Engineer: The target is a LytR/AlgR family response regulator transcription factor from Runella, possibly just one domain of it.

Target sequence: MQKQGSPNQLFLHIKNHKEAVSWMQIIHLESTRNYTIIYLVDGRQILTAKNLGHFEQILPSDFIRINRSFIINQEYIKHSDKRNHVCVLLNDKKIKVSTSRWTKVRDLLTKPSH

Starting binder sequence: EIPFNDLTLEVEDFEVLEKLMKYLTGNDKVEFDMEGDDEEEIKKAFEDFIEDIFKKLEEKLKQQ

Modelled complex:
Amino acid sequence: MQKQGSPNQLFLHIKNHKEAVSWMQIIHLESTRNYTIIYLVDGRQILTAKNLGHFEQILPSDFIRINRSFIINQEYIKHSDKRNHVCVLLNDKKIKVSTSRWTKVRDLLTKPSH
Amino acid sequence: EIPFNDLTLEVEDFEVLEKLMKYLTGNDKVEFDMEGDDEEEIKKAFEDFIEDIFKKLEEKLKQQ
């Protein structure tokens, strides 16, 4: 028997039930203070006490830490503004890439996905 | 005149908190992850989020 908790999913406990969230449902994560908000493609926003470091450890390489406060799923980047170092996501969120991370993020965005 | 340090809510009122947050944010799709071993960390995360919402509300009231 296989356990729940496959490395391809997050397990969240929303209200009274456990929900498995596929990596593909996640557009980006935003951390502030002692909480993180997970933004999903269906418009849901899930508040969690887990920090970005936790998610960096378990999310696949398609998720890129672009600054101290944001991890993004590169599959949901609509386009990037290379002049201002900004990634625009499918939910029209605009997130600035930190100066120290810009070169790595730029190189990742120009690589073939497969 | 709302003192920030006195805005504490009990964890057992999560359903009320969720309705209030959806009302204040205007977002019906805000949900809370209860997954974790430490109930106190979860409580702290919710308290910080609520505090941030009240701070934004206070700023809007000052504009009136």
């Amino acid at each position: 028997m296989q356990k729940q908790g496959s490395p391809n999913q997050l397990f969240l406990h929303i209200k009274n039930h456990k929900e498995a969230v596929s990596w593909m449902q996640i557009i980006h994560l935003e951390s502030t203070r002692n909480y993180t908000i997970i933004y999903l493609v269906d418009g849901r926003q899930i508040l969690t006490a887990k920090n970005l470091g936790h998610f960096e450890q378990i999310l696949p390489s398609d998720f890129i830490r672009i600054n101290r406060s944001f991890i993004i799923n590169q599959e949901y980047i609509k386009h990037s503004d290379k002049r201002n170092h900004v990634c625009v996501l499918l939910n029209d969120k605009k997130i600035k890439v930190s100066t120290s991370r810009w070169t790595k993020v730029r190189d990742l965005l120009t690589k073939p996905s497969h | 005149e709302i003192p920030f340090n006195d805005l504490t809510l009990e964890v057992e009122d999560f359903e009320v908190l969720e309705k209030l947050m959806k009302y204040l944010t205007g977002n019906d799709k805000v949900e809370f992850d209860m997954e974790g071993d430490d109930e106190e960390e979860i409580k702290k995360a919710f308290e910080d989020f609520i505090e941030d919402i009240f701070k934004k509300l206070e700023e809007k009231l000052k504009q009136q």

Analyst: All structures and binding outcomes here are computed, and none has been checked by experiment.

Engineer: The first design has K29R, V30Q and A45Y. The binder's Lys29 sits against target residues Asp42 to Gln45, its Val30 grazes Gln45, and its Ala45 touches Tyr35 and Ala49. Stronger or weaker than the start?

Analyst: Weaker, by prediction, with no reliable binding position. Tyrosine may be too bulky for alanine's place, but the three substitutions can't be separated. The start remains the current lead.

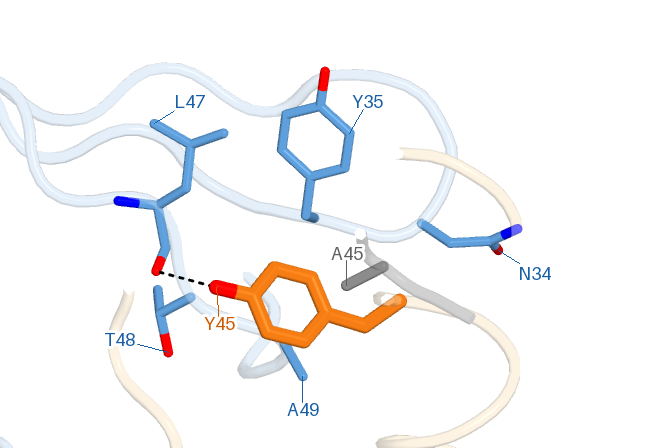
A45Y near target Tyr35 and Ala49, with the old side chain gray, the new one orange and target residues blue. Each close-up shows one of several predicted models, with close polar atoms joined by dashes; the text counts only contacts that most of the models share.

Engineer: E18L and E35Y replace a glutamate salt-bridged to target Lys15 and another resting on target Lys50. Does this design bind less well?

Analyst: No, just as well in the prediction, so the lead stays. The binder's Leu18 makes no steady contact, and its Tyr35 meets target His13. The Lys15 bridge seems dispensable, or is compensated.

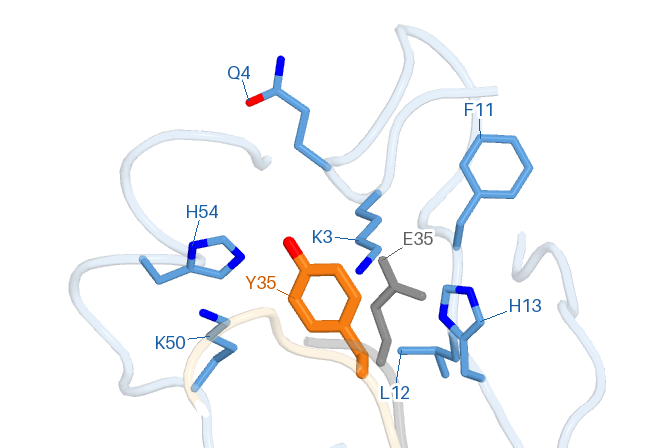
E35Y with target His13 and Lys50.

Engineer: K29R returns with E31P. The binder's Glu31 touches target Ile14, bridges to Arg44 and pairs its backbone with Gln45 and Leu47. What happens to binding?

Analyst: Predicted binding is severely impaired, and no convincing complex forms. Proline lacks the backbone NH needed for strand pairing, a likely cause, though K29R may contribute.

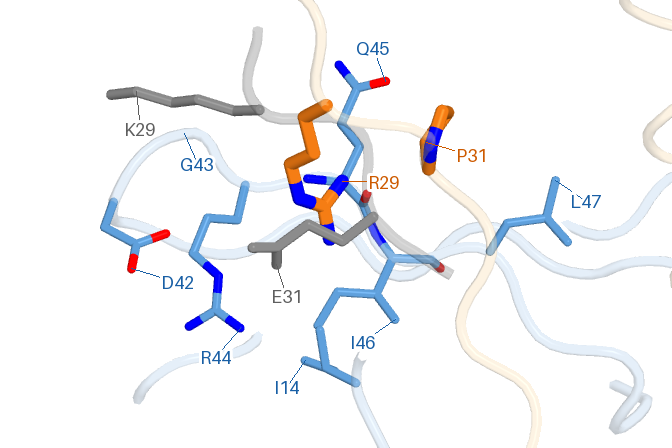
K29R and E31P laid onto the earlier pose, beside target Asp42 to Leu47.

Engineer: How does F49I look? The binder's Phe49, in its second helix, lies against target Tyr35 and Leu47.

Analyst: Promising: predicted binding improves, and this becomes the current lead. Isoleucine touches the same two residues, while the binder's Asp48 gains a hydrogen bond to the target's Asn34 backbone and loses its Arg33 salt bridge. Perhaps a smaller hydrophobic side chain seats the helix better.

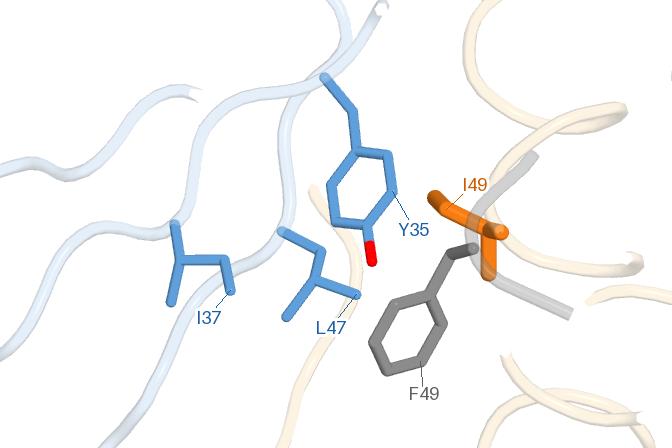
F49I with target Tyr35, Ile37 and Leu47.

Engineer: Does K56R weaken binding? The binder's Lys56, further along that helix, has no steady target contact.

Analyst: No, predicted binding looks unaffected. Arginine keeps the charge and also stays clear of the target. The lead is unchanged.

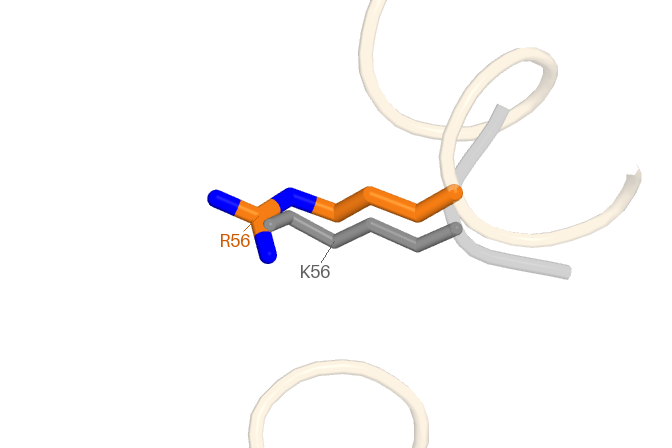
K56R, with no target residue close enough to draw.

Engineer: Next come A45S and E51K. The binder's Ala45 touches target Ala49, and its Glu51 bridges to target Arg33. Stronger or weaker?

Analyst: Neither; it is predicted about on par and isn't kept. Serine just brushes Ala49 and lysine makes no lasting contact, so this bridge appears nonessential.

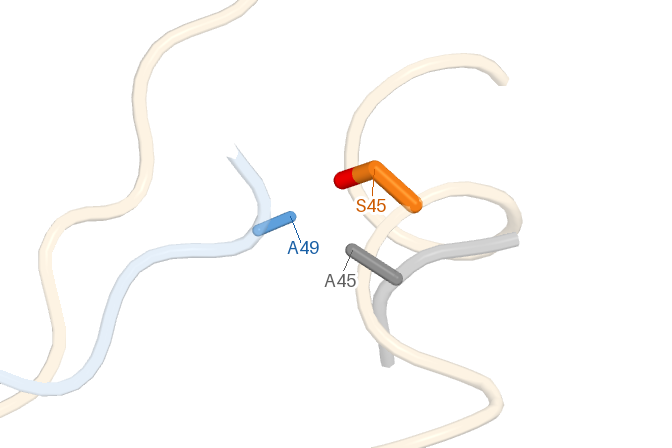
A45S near target Ala49, with the old binder laid onto the new pose.

Engineer: Consider F32Y, E35Q and D52G. The binder's Phe32 rests on target Leu47, its Glu35 bridges to Lys50, and its Asp52 bonds to Arg33 and Tyr35. Does it bind less well?

Analyst: Yes, far less well in the prediction, with no dependable pose. Glycine removes two polar links and can loosen a helix, although the other substitutions may share responsibility.

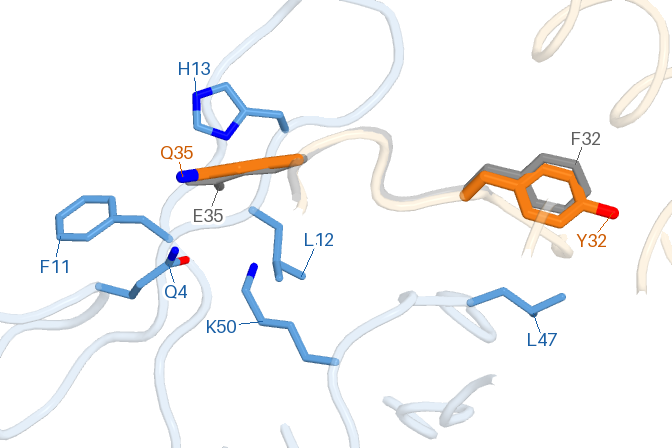
E35Q and F32Y with target His13, Leu47 and Lys50.

Engineer: What does F32Y do alone, at that contact with target Leu47?

Analyst: It impairs predicted binding. Tyrosine still touches Leu47, so the contacts don't explain the loss. Its hydroxyl may be poorly accommodated in hydrophobic surroundings.

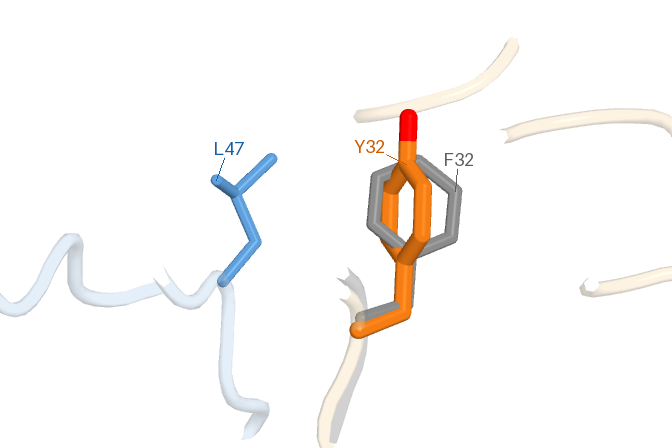
F32Y beside target Leu47.

Engineer: How do D48R and I49F look? The binder's Asp48 nestles against target Arg33, Asn34 and Tyr35, hydrogen bonding to Asn34; its Ile49 touches Tyr35 and Leu47.

Analyst: Poor; predicted binding deteriorates. Arginine loses the Asn34 bonds and brings positive charge near target Arg33. Phenylalanine also reaches target Ile37, but undoes an earlier gain, so both probably cost something.

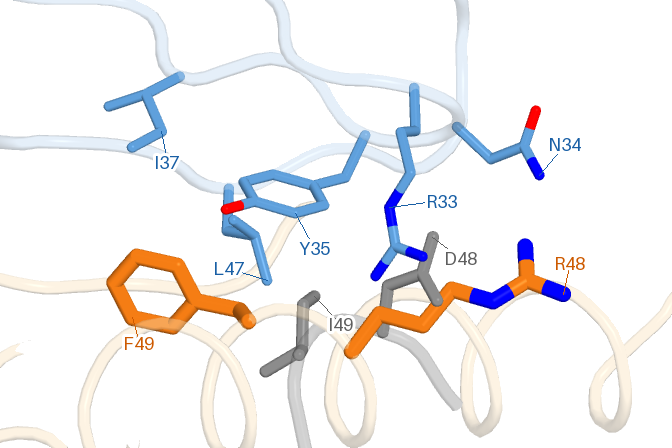
D48R and I49F with target Arg33, Asn34, Tyr35, Ile37 and Leu47.

Engineer: Does F32Y with M34D weaken binding? Besides the ring on target Leu47, this changes the binder's Met34, which touches target Lys15 and pairs its backbone with His13.

Analyst: Yes, it is predicted to. Tyrosine keeps its contact, while aspartate retains the backbone bond and leans on His13 instead of Lys15. F32Y is unfavorable alone, so aspartate's effect is unclear.

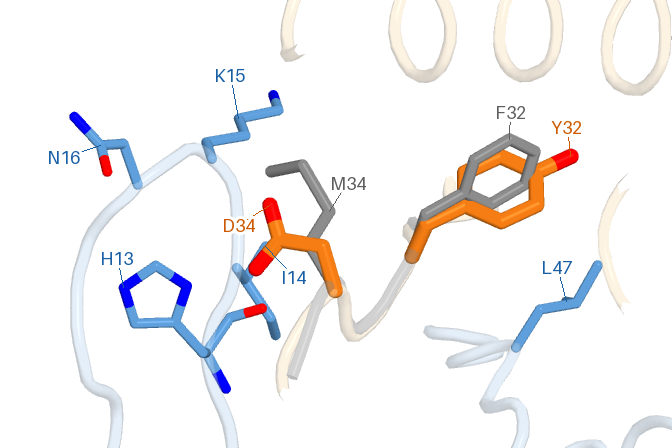
F32Y and M34D with target His13, Lys15 and Leu47.

Engineer: D48F and E51D alter the binder's Asp48, bonded to target Asn34, and its Glu51, bridged to Arg33. Stronger or weaker?

Analyst: Weaker, as modelled. Phenylalanine touches Asn34 without hydrogen bonding, and the shorter aspartate loses the bridge. Since losing that bridge was tolerated before, I suspect position 48.

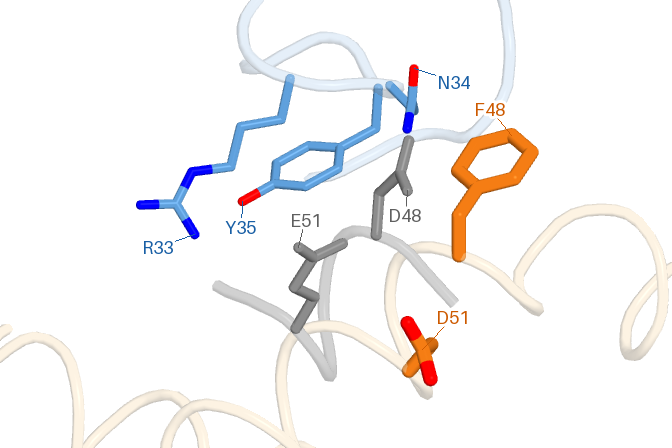
D48F and E51D with target Arg33, Asn34 and Tyr35.

Engineer: Now E31R, D33E and K44A. The binder's Glu31 bridges to target Arg44; its Asp33 bonds to His13, Leu47, Thr48 and Lys50; its Lys44 touches Asn34. Does this bind less well?

Analyst: Yes, less well by prediction. Glutamate and alanine preserve their predecessors' contacts, but arginine loses the bridge and approaches target Lys15. Repulsion is a plausible, unisolated cause.

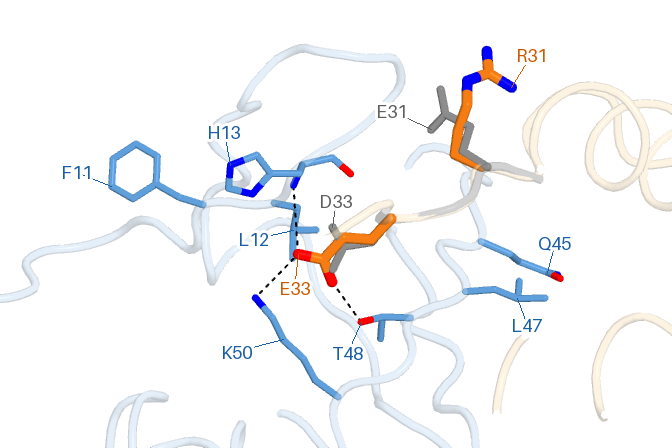
D33E and E31R with target His13, Gln45, Leu47, Thr48 and Lys50.

Engineer: What does E31D do, shortening the acid that meets target Ile14 and Arg44?

Analyst: It leaves predicted binding unchanged. Aspartate retains both contacts and the strand pairing, so the acid's length seems unimportant. The F49I design remains the current lead.

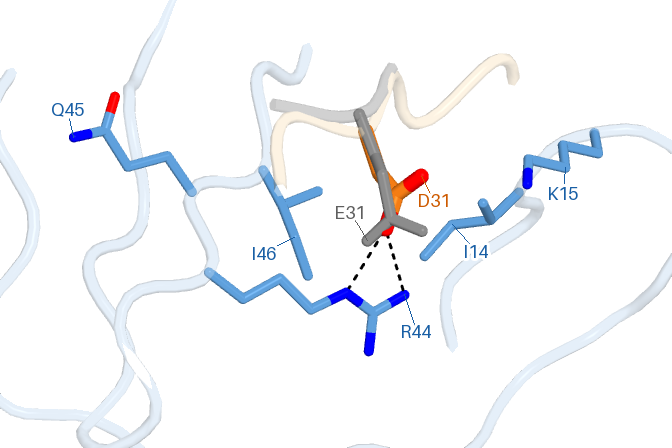
E31D with target Ile14, Lys15 and Arg44.

Engineer: How about L24V, E31F and E35H? The binder's Leu24 has no steady target contact, while its Glu31 and Glu35 bridge to target Arg44 and Lys50.

Analyst: Promising: predicted binding improves, and all three enter the current lead. Phenylalanine keeps the strand pairing and spreads across target Ile14, Lys15, Arg44 and Ile46. Histidine meets target His13, and valine stays off the interface. Burying nonpolar surface may outweigh two lost salt bridges, though no substitution can be credited individually.

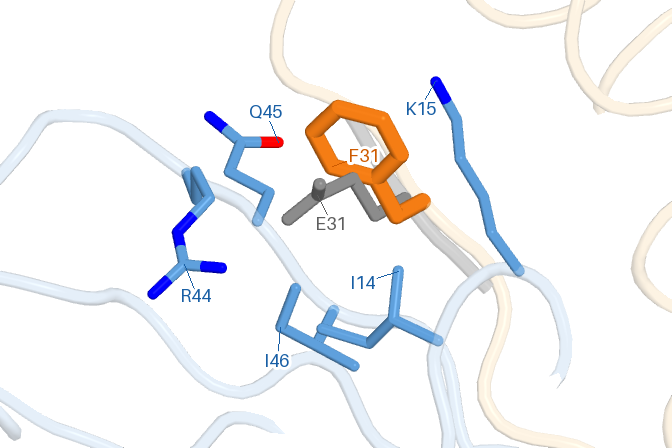
E31F with target Ile14, Lys15, Arg44 and Ile46.

Engineer: Do E41K, D48R and D52E weaken binding? The binder's Glu41 touches target Ala49 and Lys50. Its Asp48 and Asp52 both bridge to Arg33, and hydrogen bond to Asn34 and Tyr35 respectively.

Analyst: Yes, greatly, in the prediction. Lysine only skims Ala49, arginine merely touches Asn34, and glutamate keeps just the Tyr35 bond. Losing both bridges while adding positive charge probably suits this basic surface badly.

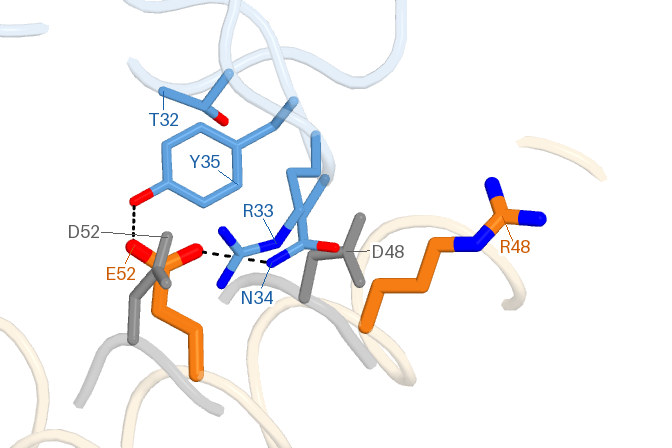
D48R and D52E with target Arg33, Asn34 and Tyr35.

Engineer: In the current lead, the binder's Met34 lies against target Leu47, Thr48 and Ala49. Is M34L stronger or weaker?

Analyst: Neither, about level as computed. Leucine keeps Thr48 and Ala49, apparently a sufficient hydrophobic replacement. Methionine stays.

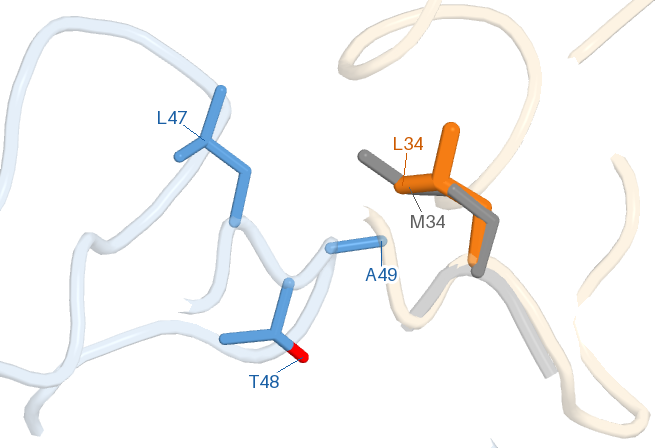
M34L with target Leu47, Thr48 and Ala49.

Engineer: Take D33N, E41F and D48N. The binder's Asp33 sits by target Leu12 and His13, its Glu41 by Ala49 and Lys50, and its Asp48 bonds to Arg33 and Asn34. Does it bind less well?

Analyst: Yes, predicted binding falls sharply. The binder's Asn33 and Phe41 actually add contacts, including target Ala49 and Asn51 respectively, but its Asn48 loses the Arg33 bridge and Asn34 bonds. Removing three negative charges may matter; extra contacts evidently guarantee nothing.

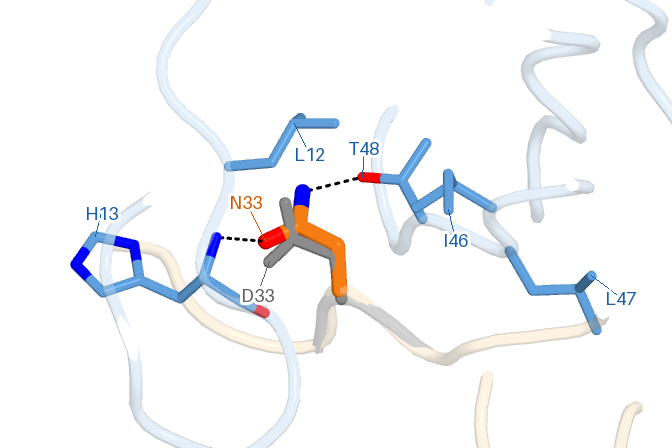
D33N with target Leu12, His13, Leu47 and Thr48.

Engineer: What do E1S and D48S do? The binder's Glu1 has no steady target contact, and its Asp48 has those bonds to target Arg33 and Asn34.

Analyst: They enhance predicted binding, giving a new current lead. The binder's Ser48 gives up the salt bridge but still fits against target Arg33, Asn34 and Tyr35 and hydrogen bonds to Asn34. Small size plus that bond may matter more than charge. Ser1 stays off the target, though its contribution can't be excluded.

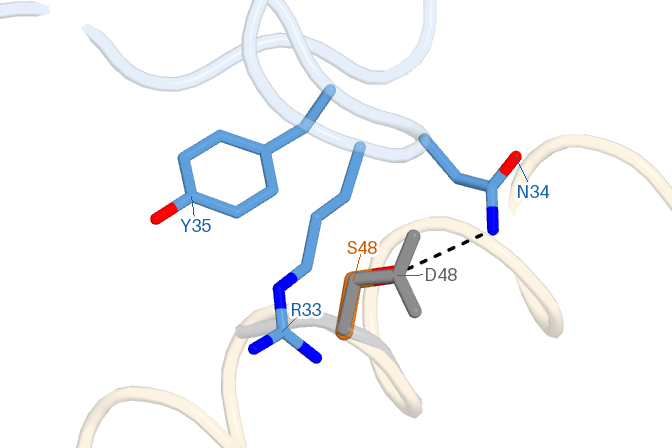
D48S with target Arg33, Asn34 and Tyr35.

Engineer: How do K29R and S48L look? The binder's Lys29 lies along target Asp42 to Gln45, and its Ser48 bonds to Asn34.

Analyst: Poor; predicted binding deteriorates heavily. Arginine gains a bridge to target Asp42 but sits near the like-charged Arg44. Leucine touches only Asn34, without the hydrogen bond. Either could be responsible.

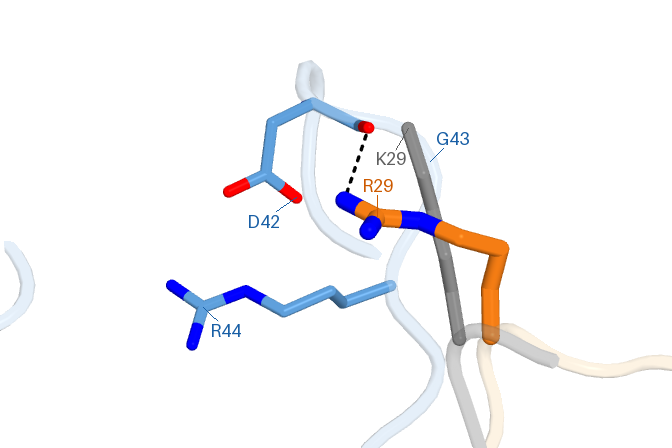
K29R with target Asp42, Gly43 and Arg44.

Engineer: Which design is best overall?

Analyst: The one carrying E1S, L24V, E31F, E35H, D48S and F49I. It is predicted to bind far better than the start, with a confidently modelled interface.

Final sequence: SIPFNDLTLEVEDFEVLEKLMKYVTGNDKVFFDMHGDDEEEIKKAFESIIEDIFKKLEEKLKQQ

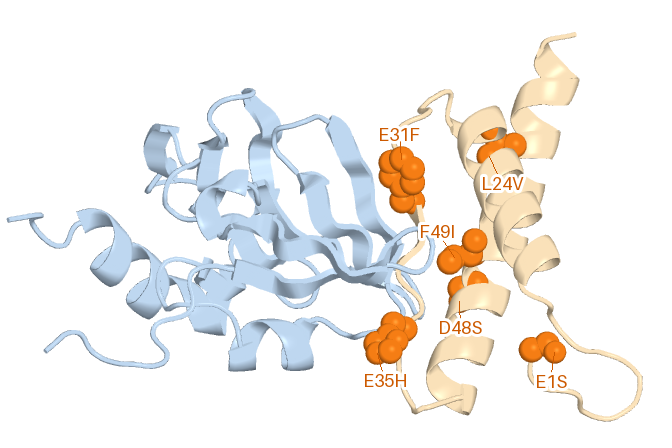
The final complex, with the target pale blue, the binder pale orange and side chains that differ from the start as orange spheres.

Engineer: What does this target want from a binder?

Analyst: The predictions favor a strand and a helix working together. Binder positions 29, 31 and 33 pair their backbones with target Gln45 and Leu47, which argues against proline there. The best design has lysine at 29, aspartate at 33 and phenylalanine at 31, covering target Ile14 and Ile46. Position 32 prefers phenylalanine to tyrosine against target Leu47, and 34 accepts methionine or leucine.

On the helix, the predictions favor isoleucine over phenylalanine at 49, against target Tyr35 and Leu47. They also favor a small residue at 45, a small side chain at 48 that hydrogen bonds to target Asn34, and aspartate at 52 linking target Arg33 and Tyr35.

Bulky residues at 48, arginine at 29 or 31, and removing several acids together all accompany weaker predicted binding, though only in combined substitutions. Salt bridges from binder positions 18, 35 and 51 appear expendable.